# Editing an antibody Fv against Morganella morganii FliA

The target was the RNA polymerase sigma factor FliA from Morganella morganii.

Target sequence: MTEEHQQENPLQQLLEGNLRQRVMDAIEALPEREKLVLTLYYQEELNLKEIGAVLEVGESRVSQLHSQAIKRLRTKLGKL

Starting Fv, numbered sequentially along each chain: VH: QVQLQQPGAELVKPGASVKLSCKASGYDVRLSSIHWVKQRPGRGLEWIGRIIPTARVTAYNEKFKSKATLTVDKPSSTAYMALSSLTSADSAVYYCARGILPLRGRIDYWGQGTTLTVSS VL: QAVVTQESALTTSPGETVTLTCRSSTGAVTEGYGVNWVQEKPDHLFTGLIGGTSNRFPGVPARFSGSLIGDKAALTITGGQTEDEAIYFCALRHRPTYVFGGGTKLTVL

Predicted starting complex, target first:
């Protein structure tokens, strides 16, 4: 089962040093918790449990925030 | 006022260990990190590692993984770096610095540094 | 193992514009590197200037700006002052870690 890993790979590529200003602006425009989840997961390499400890929420809520963040980025960046 | 308070100097013998402190005050530590940096004369700066206090999550420069251990005491808002098996190569000024966690990694406030002398 | 390279020394004059650069051995410096610029003055006085490639920290004079130019990160001092004489380090994120450059000594004559 690799569904979680497959959803993470597209954003990981964006954050691995190929980030364009437009993508950075879109991430900065995200709701605070969604922005934090992306930063902690992809830039600081925390797992969902550790992110939950930082945000003071459960692991399942972190997963929801991550999914919401990815969906919002795709919309903001004009992806079909 | 953001402050990162470090002792000015430490004198230790080769082979010993030392625990350097960094007391943070004047800000909310929950969305921050503490970075540790080594400076030797003529050798620039070396990033050692960082700790995220709320989750006690560490990241290290591979060069320092067997040398340095980062911890935090949350009640006192004090971060620590333990250095083991000290040699003259560990003589340096060691800084702690605040990182801001949201996007793009920002290291803004620096402590005044601790001068560590490892002397036989 | 990334090596971050900066000019070892640069000289400028009051009122002139000078640009310091920061290059990575692993390739072009992009927005994802989260470039930080730090100033060191005597005695071991370190001040963060810029994080996230171009974001000036509060209280940093507007003459300091950060950008990407070609394959490098750049710190530009527009209208340099005598007090800007210092050593300037860049740091690149190789997530979750950082690598510092060797530092540029800026002399203002």
């Amino acid at each position: 089962m690799t569904e979680e890993h497959q959803q993470e790979n597209p954003l990981q590529q964006l954050l691995e040093g190929n980030l364009r200003q437009r993508v950075m602006d879109a991430i900065e425009a995200l709701p605070e918790r969604e922005k934090l989840v992306l930063t902690l997961y992809y830039q600081e390499e925390l797992n969902l449990k550790e992110i939950g400890a930082v945000l003071e929420v459960g692991e399942s809520r972190v997963s929801q925030l991550h999914s919401q963040a990815i969906k919002r980025l795709r919309t903001k960046l004009g992806k079909l | 006022q953001v402050q990162l308070q470090q002792p000015g100097a430490e004198l230790v013998k080769p082979g010993a260990s030392v625990k350097l402190s960094c007391k943070a005050s004047g800000y909310d530590v929950r969305l921050s990190s503490i970075h540790w940096v080594k400076q030797r004369p003529g050798r620039g700066l070396e990033w050692i590692g960082r700790i995220i206090p709320t989750a006690r999550v560490t990241a290290y420069n591979e060069k320092f993984k067997s040398k340095a251990t980062l911890t935090v005491d949350k009640p006192s808002s004090t971060a620590y770096m333990a250095l083991s098996s000290l040699t003259s190569a560990d003589s340096a000024v060691y800084y702690c610095a605040r990182g801001i966690l949201p996007l793009r990694g920002r290291i803004d406030y620096w402590g005044q540094g601790t001068t560590l002398t490892v002397s036989s | 193992q990334a090596v971050v390279t900066q000019e070892s020394a640069l000289t400028t004059s009051p009122g002139e514009t000078v640009t310091l650069t920061c290059r990575s051995s692993t390739g072009a410096v992009t927005e994802g590197y989260g470039v930080n610029w730090v100033q060191e003055k005597p005695d071991h006085l370190f001040t963060g200037l810029i994080g996230g490639t171009s974001n000036r920290f509060p209280g940093v004079p507007a003459r300091f700006s950060g950008s990407l130019i070609g394959d490098k990160a750049a710190l530009t001092i527009t209208g340099g002052q005598t007090e800007d004489e210092a050593i300037y380090f860049c740091a690149l994120r190789h997530r979750p870690t950082y690598v510092f450059g060797g530092g540029t000594k800026l002399t203002v004559l």

All structures and binding effects described here were predicted by computation, and none was measured.

## Round 1: light-chain P96G

Light-chain P96G, in CDR-L3, made no difference to predicted binding. Pro96 had rested against target Glu44 and Glu45, whereas glycine only grazed them and Gln43. Light-chain Arg95 lost its salt bridge to target Glu45, while heavy-chain Ala55 gained packing on target Ala53 and Val54. These shifts may have offset each other. The starting design remained the baseline.

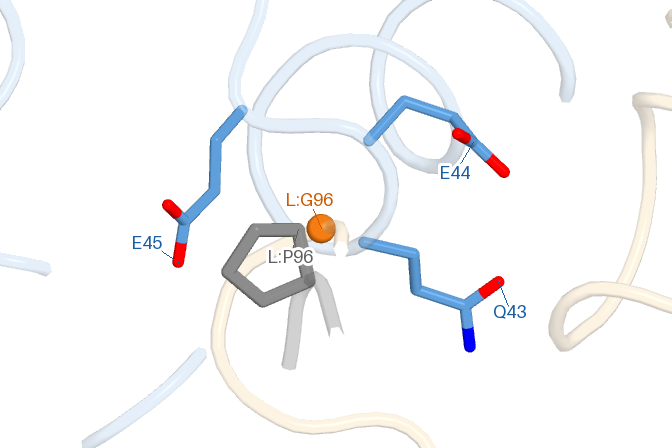
Light-chain P96G beside target Gln43, Glu44 and Glu45, with the old side chain gray, the new one orange and target residues blue. Each close-up shows one of several predicted models, with close polar atoms joined by dashes; only those that persist from model to model count as bonds in the text.

## Round 2: light-chain R95M

Light-chain R95M caused a large predicted loss and was dropped. From CDR-L3, Arg95 had packed against target Tyr42 and Gln43, hydrogen-bonded to the Tyr42 backbone and formed a salt bridge with Glu45. The variant could not be placed reliably on the target. Methionine is long and flexible but has no charge or side-chain hydrogen-bond donor, suggesting that arginine's polar tip mattered.

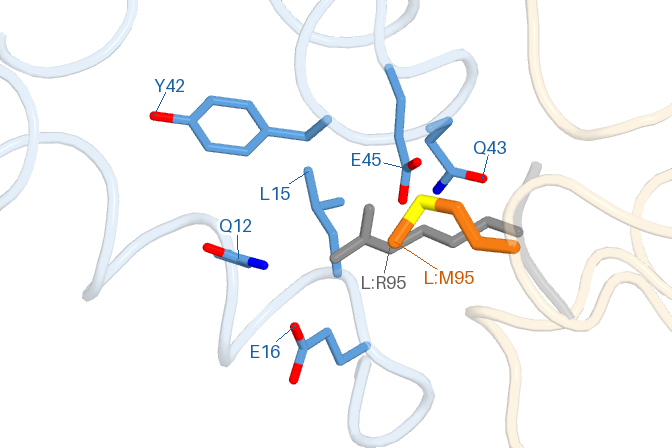
Light-chain R95M laid onto the earlier pose, near target Tyr42, Gln43 and Glu45.

## Round 3: heavy-chain R104Y

With heavy-chain R104Y, in CDR-H3, predicted binding held level. Tyrosine lay against target Met24 as arginine had, and its backbone added a hydrogen bond to target Gln43. The ring apparently served as well as arginine's long stem on this helical surface, but the baseline stayed as it was.

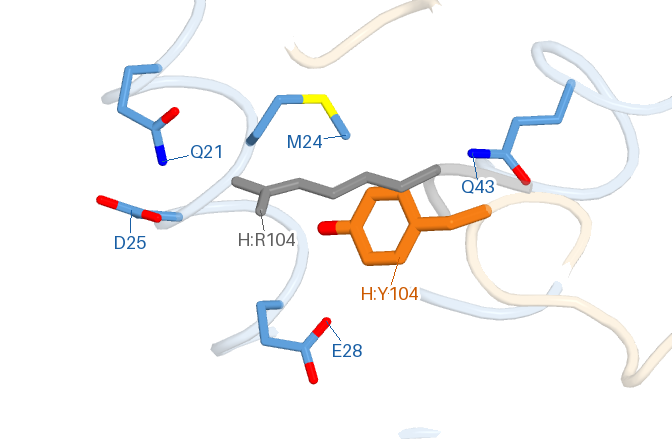
Heavy-chain R104Y near target Met24, Asp25, Glu28 and Gln43.

## Round 4: heavy-chain L101D

A predicted loss followed heavy-chain L101D, so Leu101 stayed. This CDR-H3 leucine had packed against target Leu40 and Glu44, and the variant yielded no dependable pose. Aspartate probably suited neither neighbor, offering little nonpolar surface to the leucine and a like charge to the glutamate.

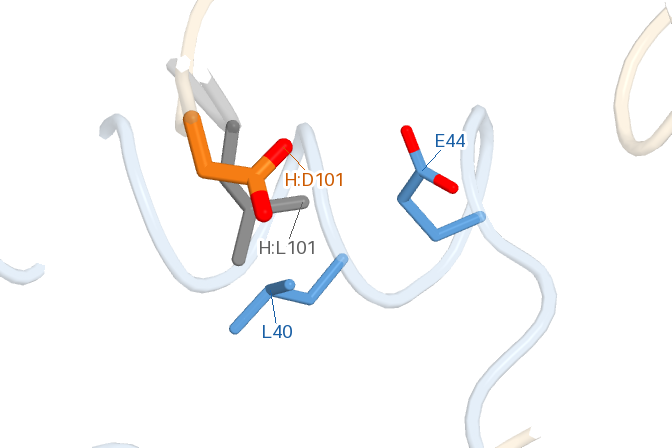
Heavy-chain L101D laid onto the earlier pose, beside target Leu40 and Glu44.

## Round 5: heavy-chain R56G

Heavy-chain R56G brought a predicted gain and became the baseline. Neither residue at this CDR-H2 position kept a consistent contact with the target. Nearby, heavy-chain Ile52 and Ala55 gained packing on target Val54, and Ala55 also reached Ala53, while heavy-chain Leu103 lost touch with target Glu28. Glycine allows backbone angles that other residues disfavor, so it may have let the loop settle against the target helix.

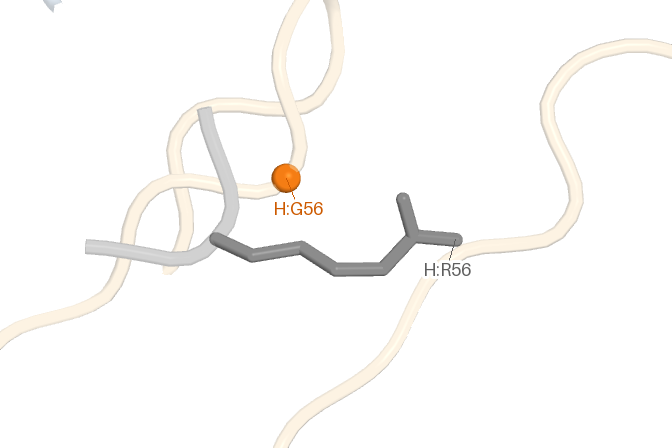
Heavy-chain R56G, with no target residue close enough to be drawn.

## Round 6: heavy-chain L103V

Heavy-chain L103V gave a predicted loss and was not kept. In CDR-H3, Leu103 had nestled against target Met24, Ile27 and Gln43, with a backbone hydrogen bond to Thr39. Valine retained only the Ile27 contact, and heavy-chain Arg104 lost a salt bridge to target Asp25. The shorter side chain probably could not span this largely nonpolar patch.

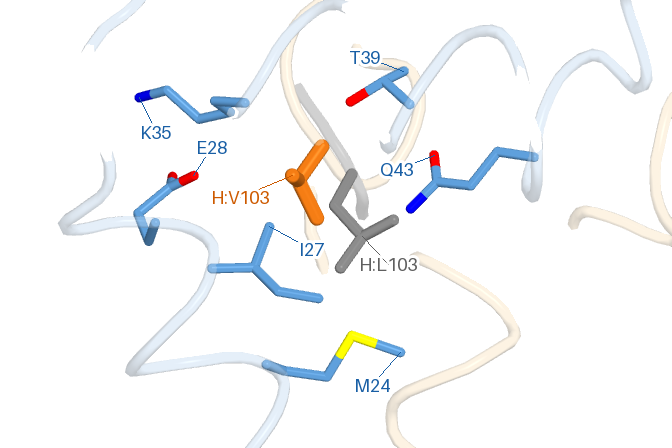
Heavy-chain L103V near target Met24, Ile27, Thr39 and Gln43.

## Round 7: heavy-chain T54A

Heavy-chain T54A, in CDR-H2, was neutral for predicted binding and was set aside. Threonine had only skimmed target Ala53 and Val54, whereas alanine packed on Val54. Heavy-chain Ile52 and Ala55 moved their contacts away from that spot toward target Glu44 and Glu50, respectively. The loop seemed to exchange one set of modest contacts for another.

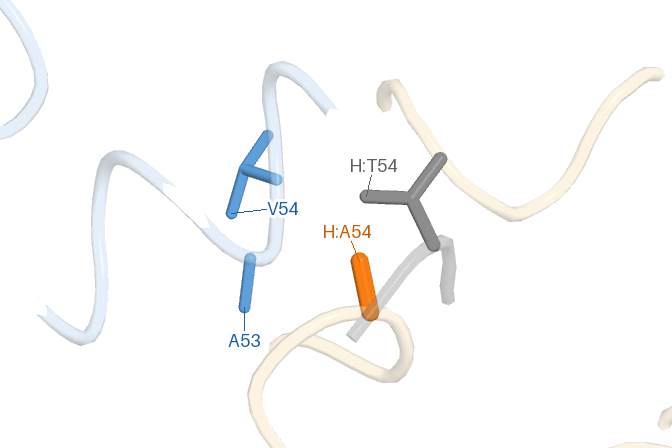
Heavy-chain T54A beside target Ala53 and Val54.

## Round 8: light-chain R93D

The edit light-chain R93D led to a predicted loss, leaving the baseline in place. Arg93, in CDR-L3, had packed against and hydrogen-bonded to target Gln43 and formed a salt bridge with Glu44. Aspartate held no lasting contact, and the pose shifted. A short, negative side chain was probably a poor match for this acidic stretch, and a new salt bridge between heavy-chain Arg30 and target Glu56 did not compensate.

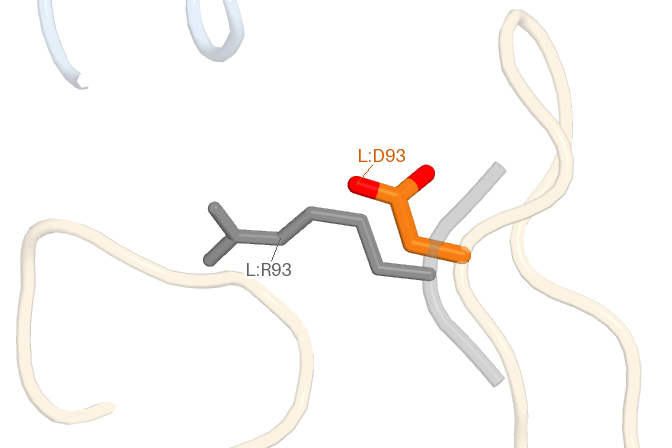
Light-chain R93D, with the old binder laid onto the new pose and no target residue close enough to be drawn.

## Round 9: heavy-chain P102D

Heavy-chain P102D produced a large predicted gain and joined R56G in the baseline. The position's own contacts did not explain this: proline had brushed target Glu28 and Thr39, and aspartate brushed only Thr39.

The new contacts appeared elsewhere. Light-chain Thr30 hydrogen-bonded to target Asn18, light-chain Glu31 packed on target Met24, and light-chain Arg95 packed on target Tyr42. Meanwhile, CDR-H2 lost its packing on target Val54, and heavy-chain Arg104 lost its salt bridge to target Asp25. Removing proline's backbone constraint may have let CDR-H3 adjust and brought the light chain closer, though aspartate's own chemistry could also have contributed.

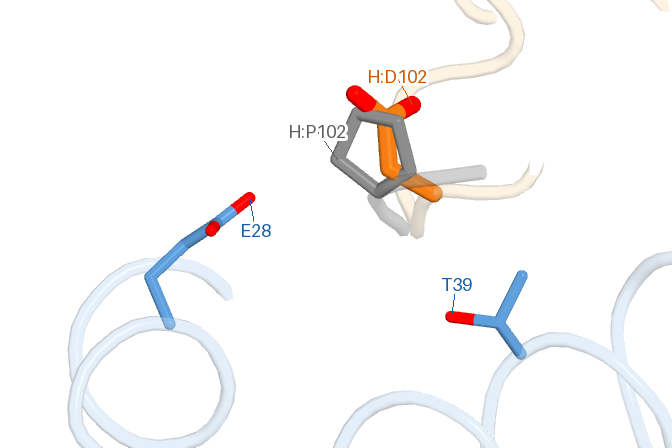
Heavy-chain P102D near target Glu28 and Thr39.

## Round 10: heavy-chain L103F

Predicted binding was essentially unchanged by heavy-chain L103F, which was not adopted. Phenylalanine kept leucine's contacts with target Met24, Ile27, Thr39 and Gln43, gave up Leu19, and reached Leu11, Leu15 and Leu38. However, light-chain Thr30 lost its hydrogen bond to target Asn18, and light-chain Arg95 lost those to the target Leu14 and Leu15 backbones. The patch accepted a larger hydrophobe, but the extra packing may have come at the light chain's expense.

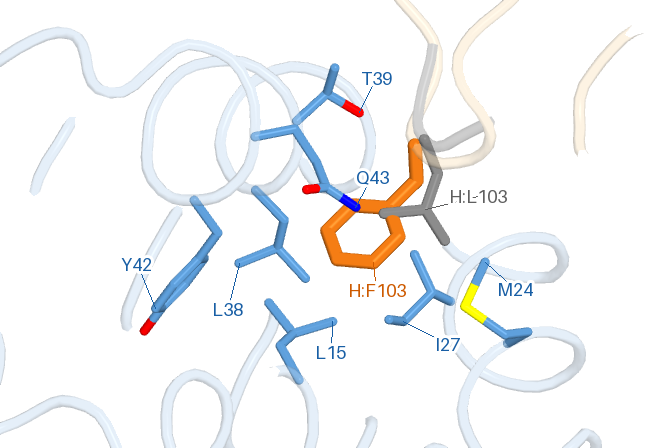
Heavy-chain L103F among target Leu15, Met24, Ile27, Leu38, Thr39 and Gln43.

## Round 11: heavy-chain I34M

Heavy-chain I34M, in CDR-H1, yielded neither a predicted gain nor a loss. Neither hydrophobic side chain engaged the target steadily, and contacts elsewhere were undisturbed. The baseline kept Ile34.

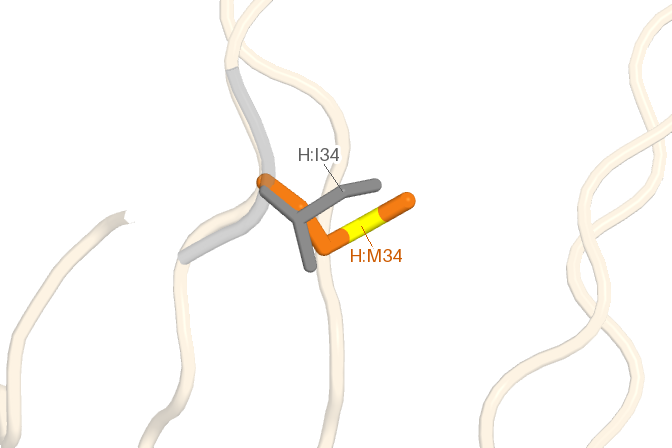
Heavy-chain I34M, with no target residue near enough to be drawn.

## Round 12: light-chain E31V

Light-chain E31V left predicted binding about where it was, and Glu31 stayed. Both residues packed from CDR-L1 against target Gln21 and Met24, although heavy-chain Arg104 lost its own Met24 contact in the variant. This position appeared to supply packing without needing a charge.

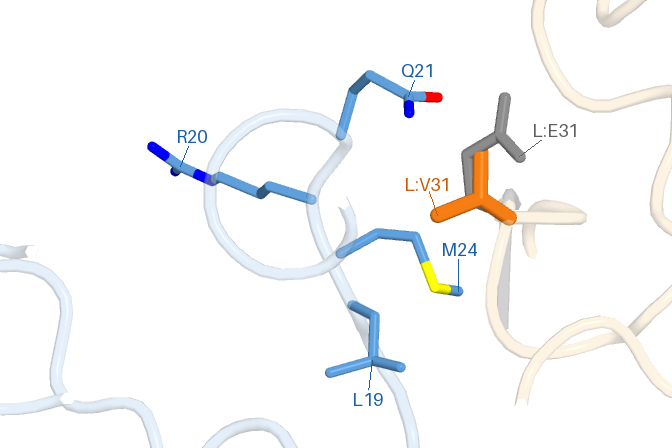
Light-chain E31V beside target Gln21 and Met24.

## Round 13: heavy-chain R50L

A large predicted loss came with heavy-chain R50L, which was discarded. Arg50, in CDR-H2, had held target Glu44 through both a salt bridge and a hydrogen bond to its backbone. Leucine could form neither and made no stable contact. More distant hydrogen bonds also disappeared, from heavy-chain Leu103 to target Thr39 and from light-chain Thr30 to target Asn18. The grip on Glu44 probably helped seat the whole Fv.

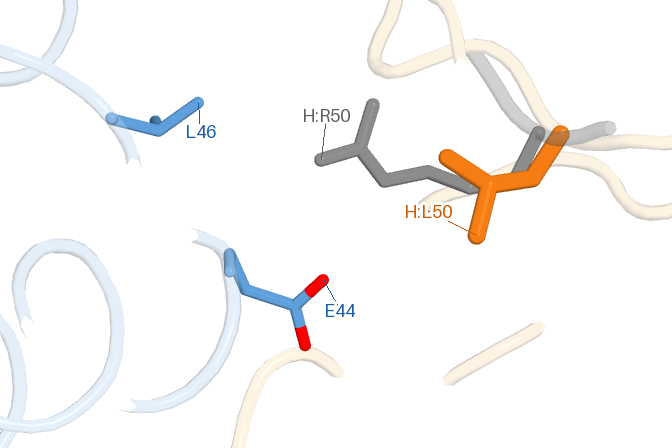
Heavy-chain R50L near target Glu44 and Leu46.

## Round 14: light-chain R95Y

Light-chain R95Y resulted in a predicted loss, so the baseline retained Arg95. The arginine had been hydrogen-bonding to the backbones of target Leu14, Leu15 and Tyr42 and pairing with Glu45. Tyrosine kept the packing on target Gln43 and instead packed against and hydrogen-bonded to Arg20. Like methionine, it lacked a positive group with several hydrogen-bond donors, which this cluster of backbone carbonyls and an acid seemed to favor.

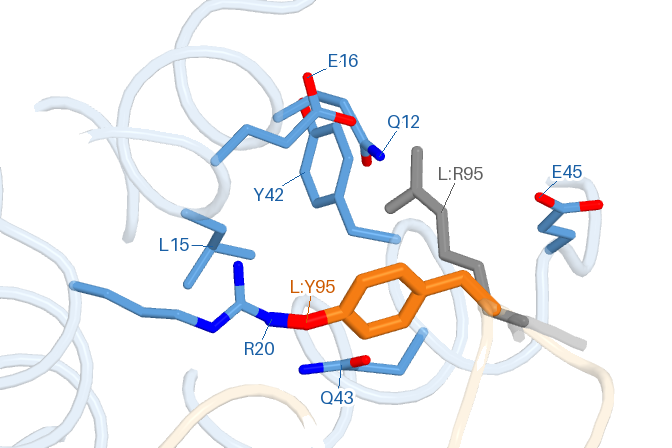
Light-chain R95Y near target Leu15, Arg20, Tyr42, Gln43 and Glu45.

## Round 15: heavy-chain R104M

Heavy-chain R104M registered a predicted loss and was not carried forward. Arg104 had packed on target Met24 and, in this baseline, formed a salt bridge with Glu28. Methionine only grazed Met24, and the pose moved. Because uncharged tyrosine had been tolerated, albeit on an earlier baseline, charge alone was an incomplete explanation. Firm packing on Met24, shared by arginine and tyrosine, may have mattered more.

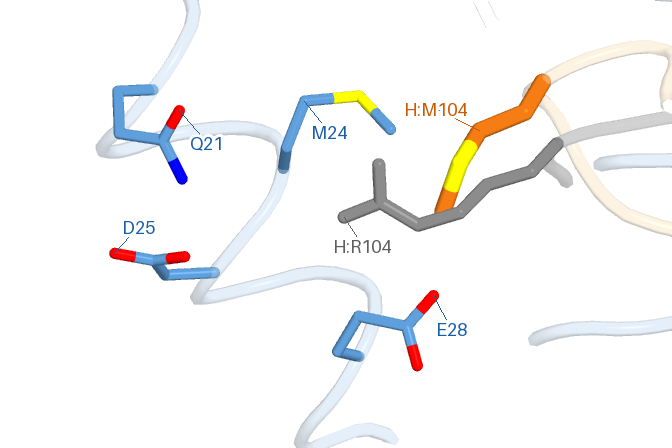
Heavy-chain R104M near target Gln21, Met24, Asp25 and Glu28.

## Round 16: light-chain R93G

For light-chain R93G the outcome was a predicted loss, and the baseline stood. Arg93 had packed against target Gln43, which glycine could not do. Light-chain Thr30 and Glu31 also lost contact with target Asn18 and Met24, respectively. Since both glycine and aspartate fell short, arginine's reach probably counted, beyond simply avoiding a negative charge.

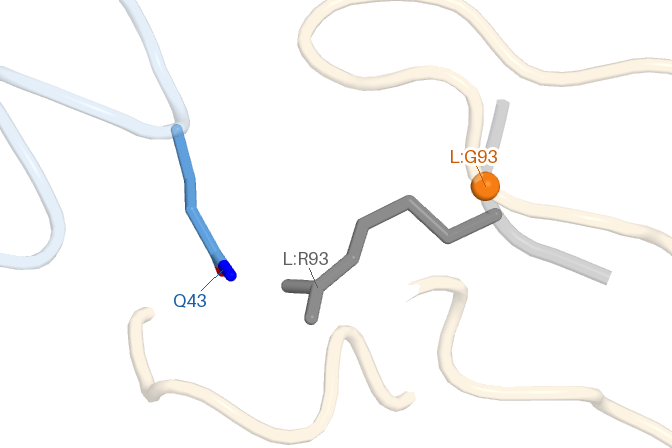
Light-chain R93G beside target Gln43.

## Round 17: heavy-chain I52T

Heavy-chain I52T, in CDR-H2, incurred a large predicted loss and was left out. Threonine still packed on target Leu46, as isoleucine had, and added a hydrogen bond to Glu44. Yet the pose shifted, breaking the hydrogen bonds from heavy-chain Leu103 to target Thr39 and from light-chain Thr30 to target Asn18. The smaller, polar side chain may have favored a different seating, though its local contacts did not account for the size of the loss.

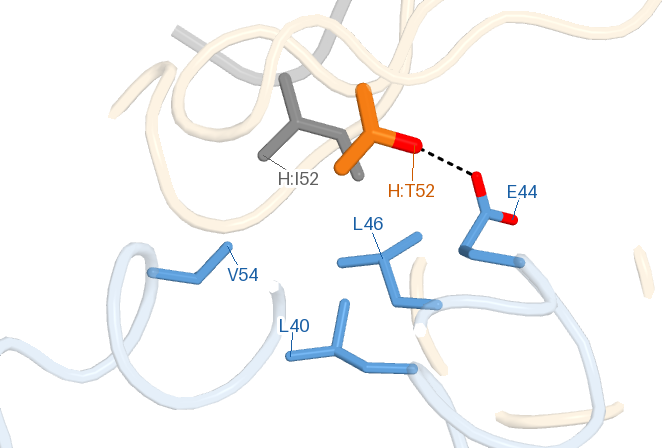
Heavy-chain I52T near target Leu40, Glu44, Leu46 and Val54.

## Round 18: heavy-chain R30Y

Heavy-chain R30Y, in CDR-H1, had no clear effect on predicted binding and was not kept. Arginine had lightly touched target Val54, and tyrosine just as lightly touched Arg33, Val54 and Leu55. Heavy-chain Ile52 and Ala55 regained packing on target Val54 without evident benefit. The position seemed too peripheral to matter much.

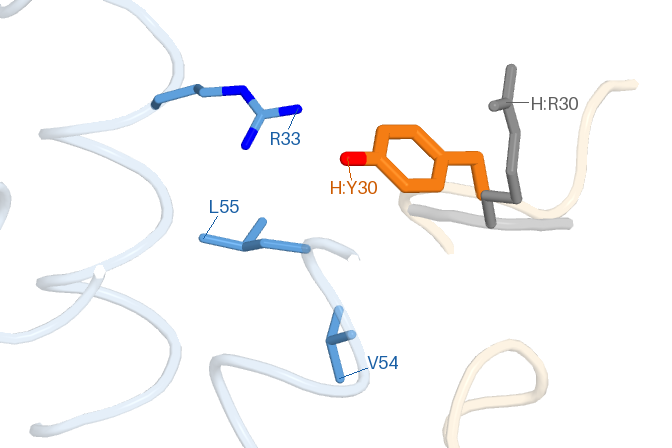
Heavy-chain R30Y near target Arg33, Val54 and Leu55.

## The final design

The best design carried heavy-chain R56G and P102D. It showed a large predicted gain over the start, and its interface was modelled with confidence.

Final Fv: VH: QVQLQQPGAELVKPGASVKLSCKASGYDVRLSSIHWVKQRPGRGLEWIGRIIPTAGVTAYNEKFKSKATLTVDKPSSTAYMALSSLTSADSAVYYCARGILDLRGRIDYWGQGTTLTVSS VL: QAVVTQESALTTSPGETVTLTCRSSTGAVTEGYGVNWVQEKPDHLFTGLIGGTSNRFPGVPARFSGSLIGDKAALTITGGQTEDEAIYFCALRHRPTYVFGGGTKLTVL

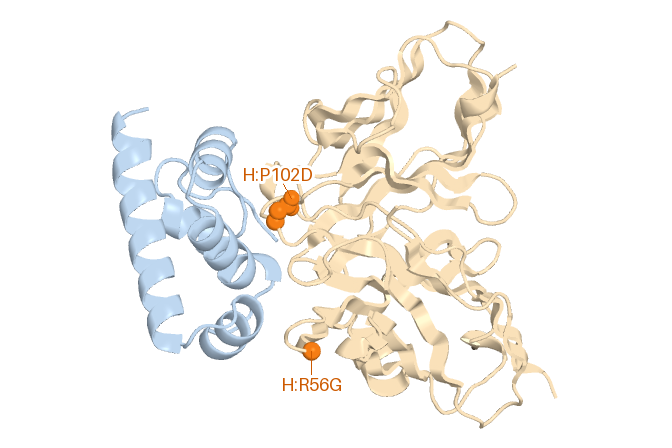
The whole final complex, with the target pale blue, the binder pale orange and the side chains that differ from the start as orange spheres.

## What this target wants from a binder

The predictions favored arginines around the target's Tyr42 to Glu45 stretch: heavy-chain Arg50 on Glu44, light-chain Arg93 against Gln43, and light-chain Arg95 on Glu45 and nearby backbone carbonyls. Every replacement tried at these positions gave a predicted loss.

Around them, the models preferred substantial hydrophobic side chains: heavy-chain Ile52 on target Leu46, heavy-chain Leu101 on target Leu40, and leucine or phenylalanine at heavy-chain 103 on target Met24 and Ile27. Heavy-chain 104 did best with a side chain that packed on target Met24, as arginine and tyrosine did. Both predicted gains came from loop positions with little or no direct contact, glycine at heavy-chain 56 and aspartate at heavy-chain 102, possibly through changes in loop shape.

The predictions argued against removing the central arginines, shrinking the hydrophobic anchors, or placing aspartate at heavy-chain 101 or light-chain 93, near target Glu44. They also gave no reason to pursue extra packing or hydrogen bonds that disturbed contacts elsewhere in the interface.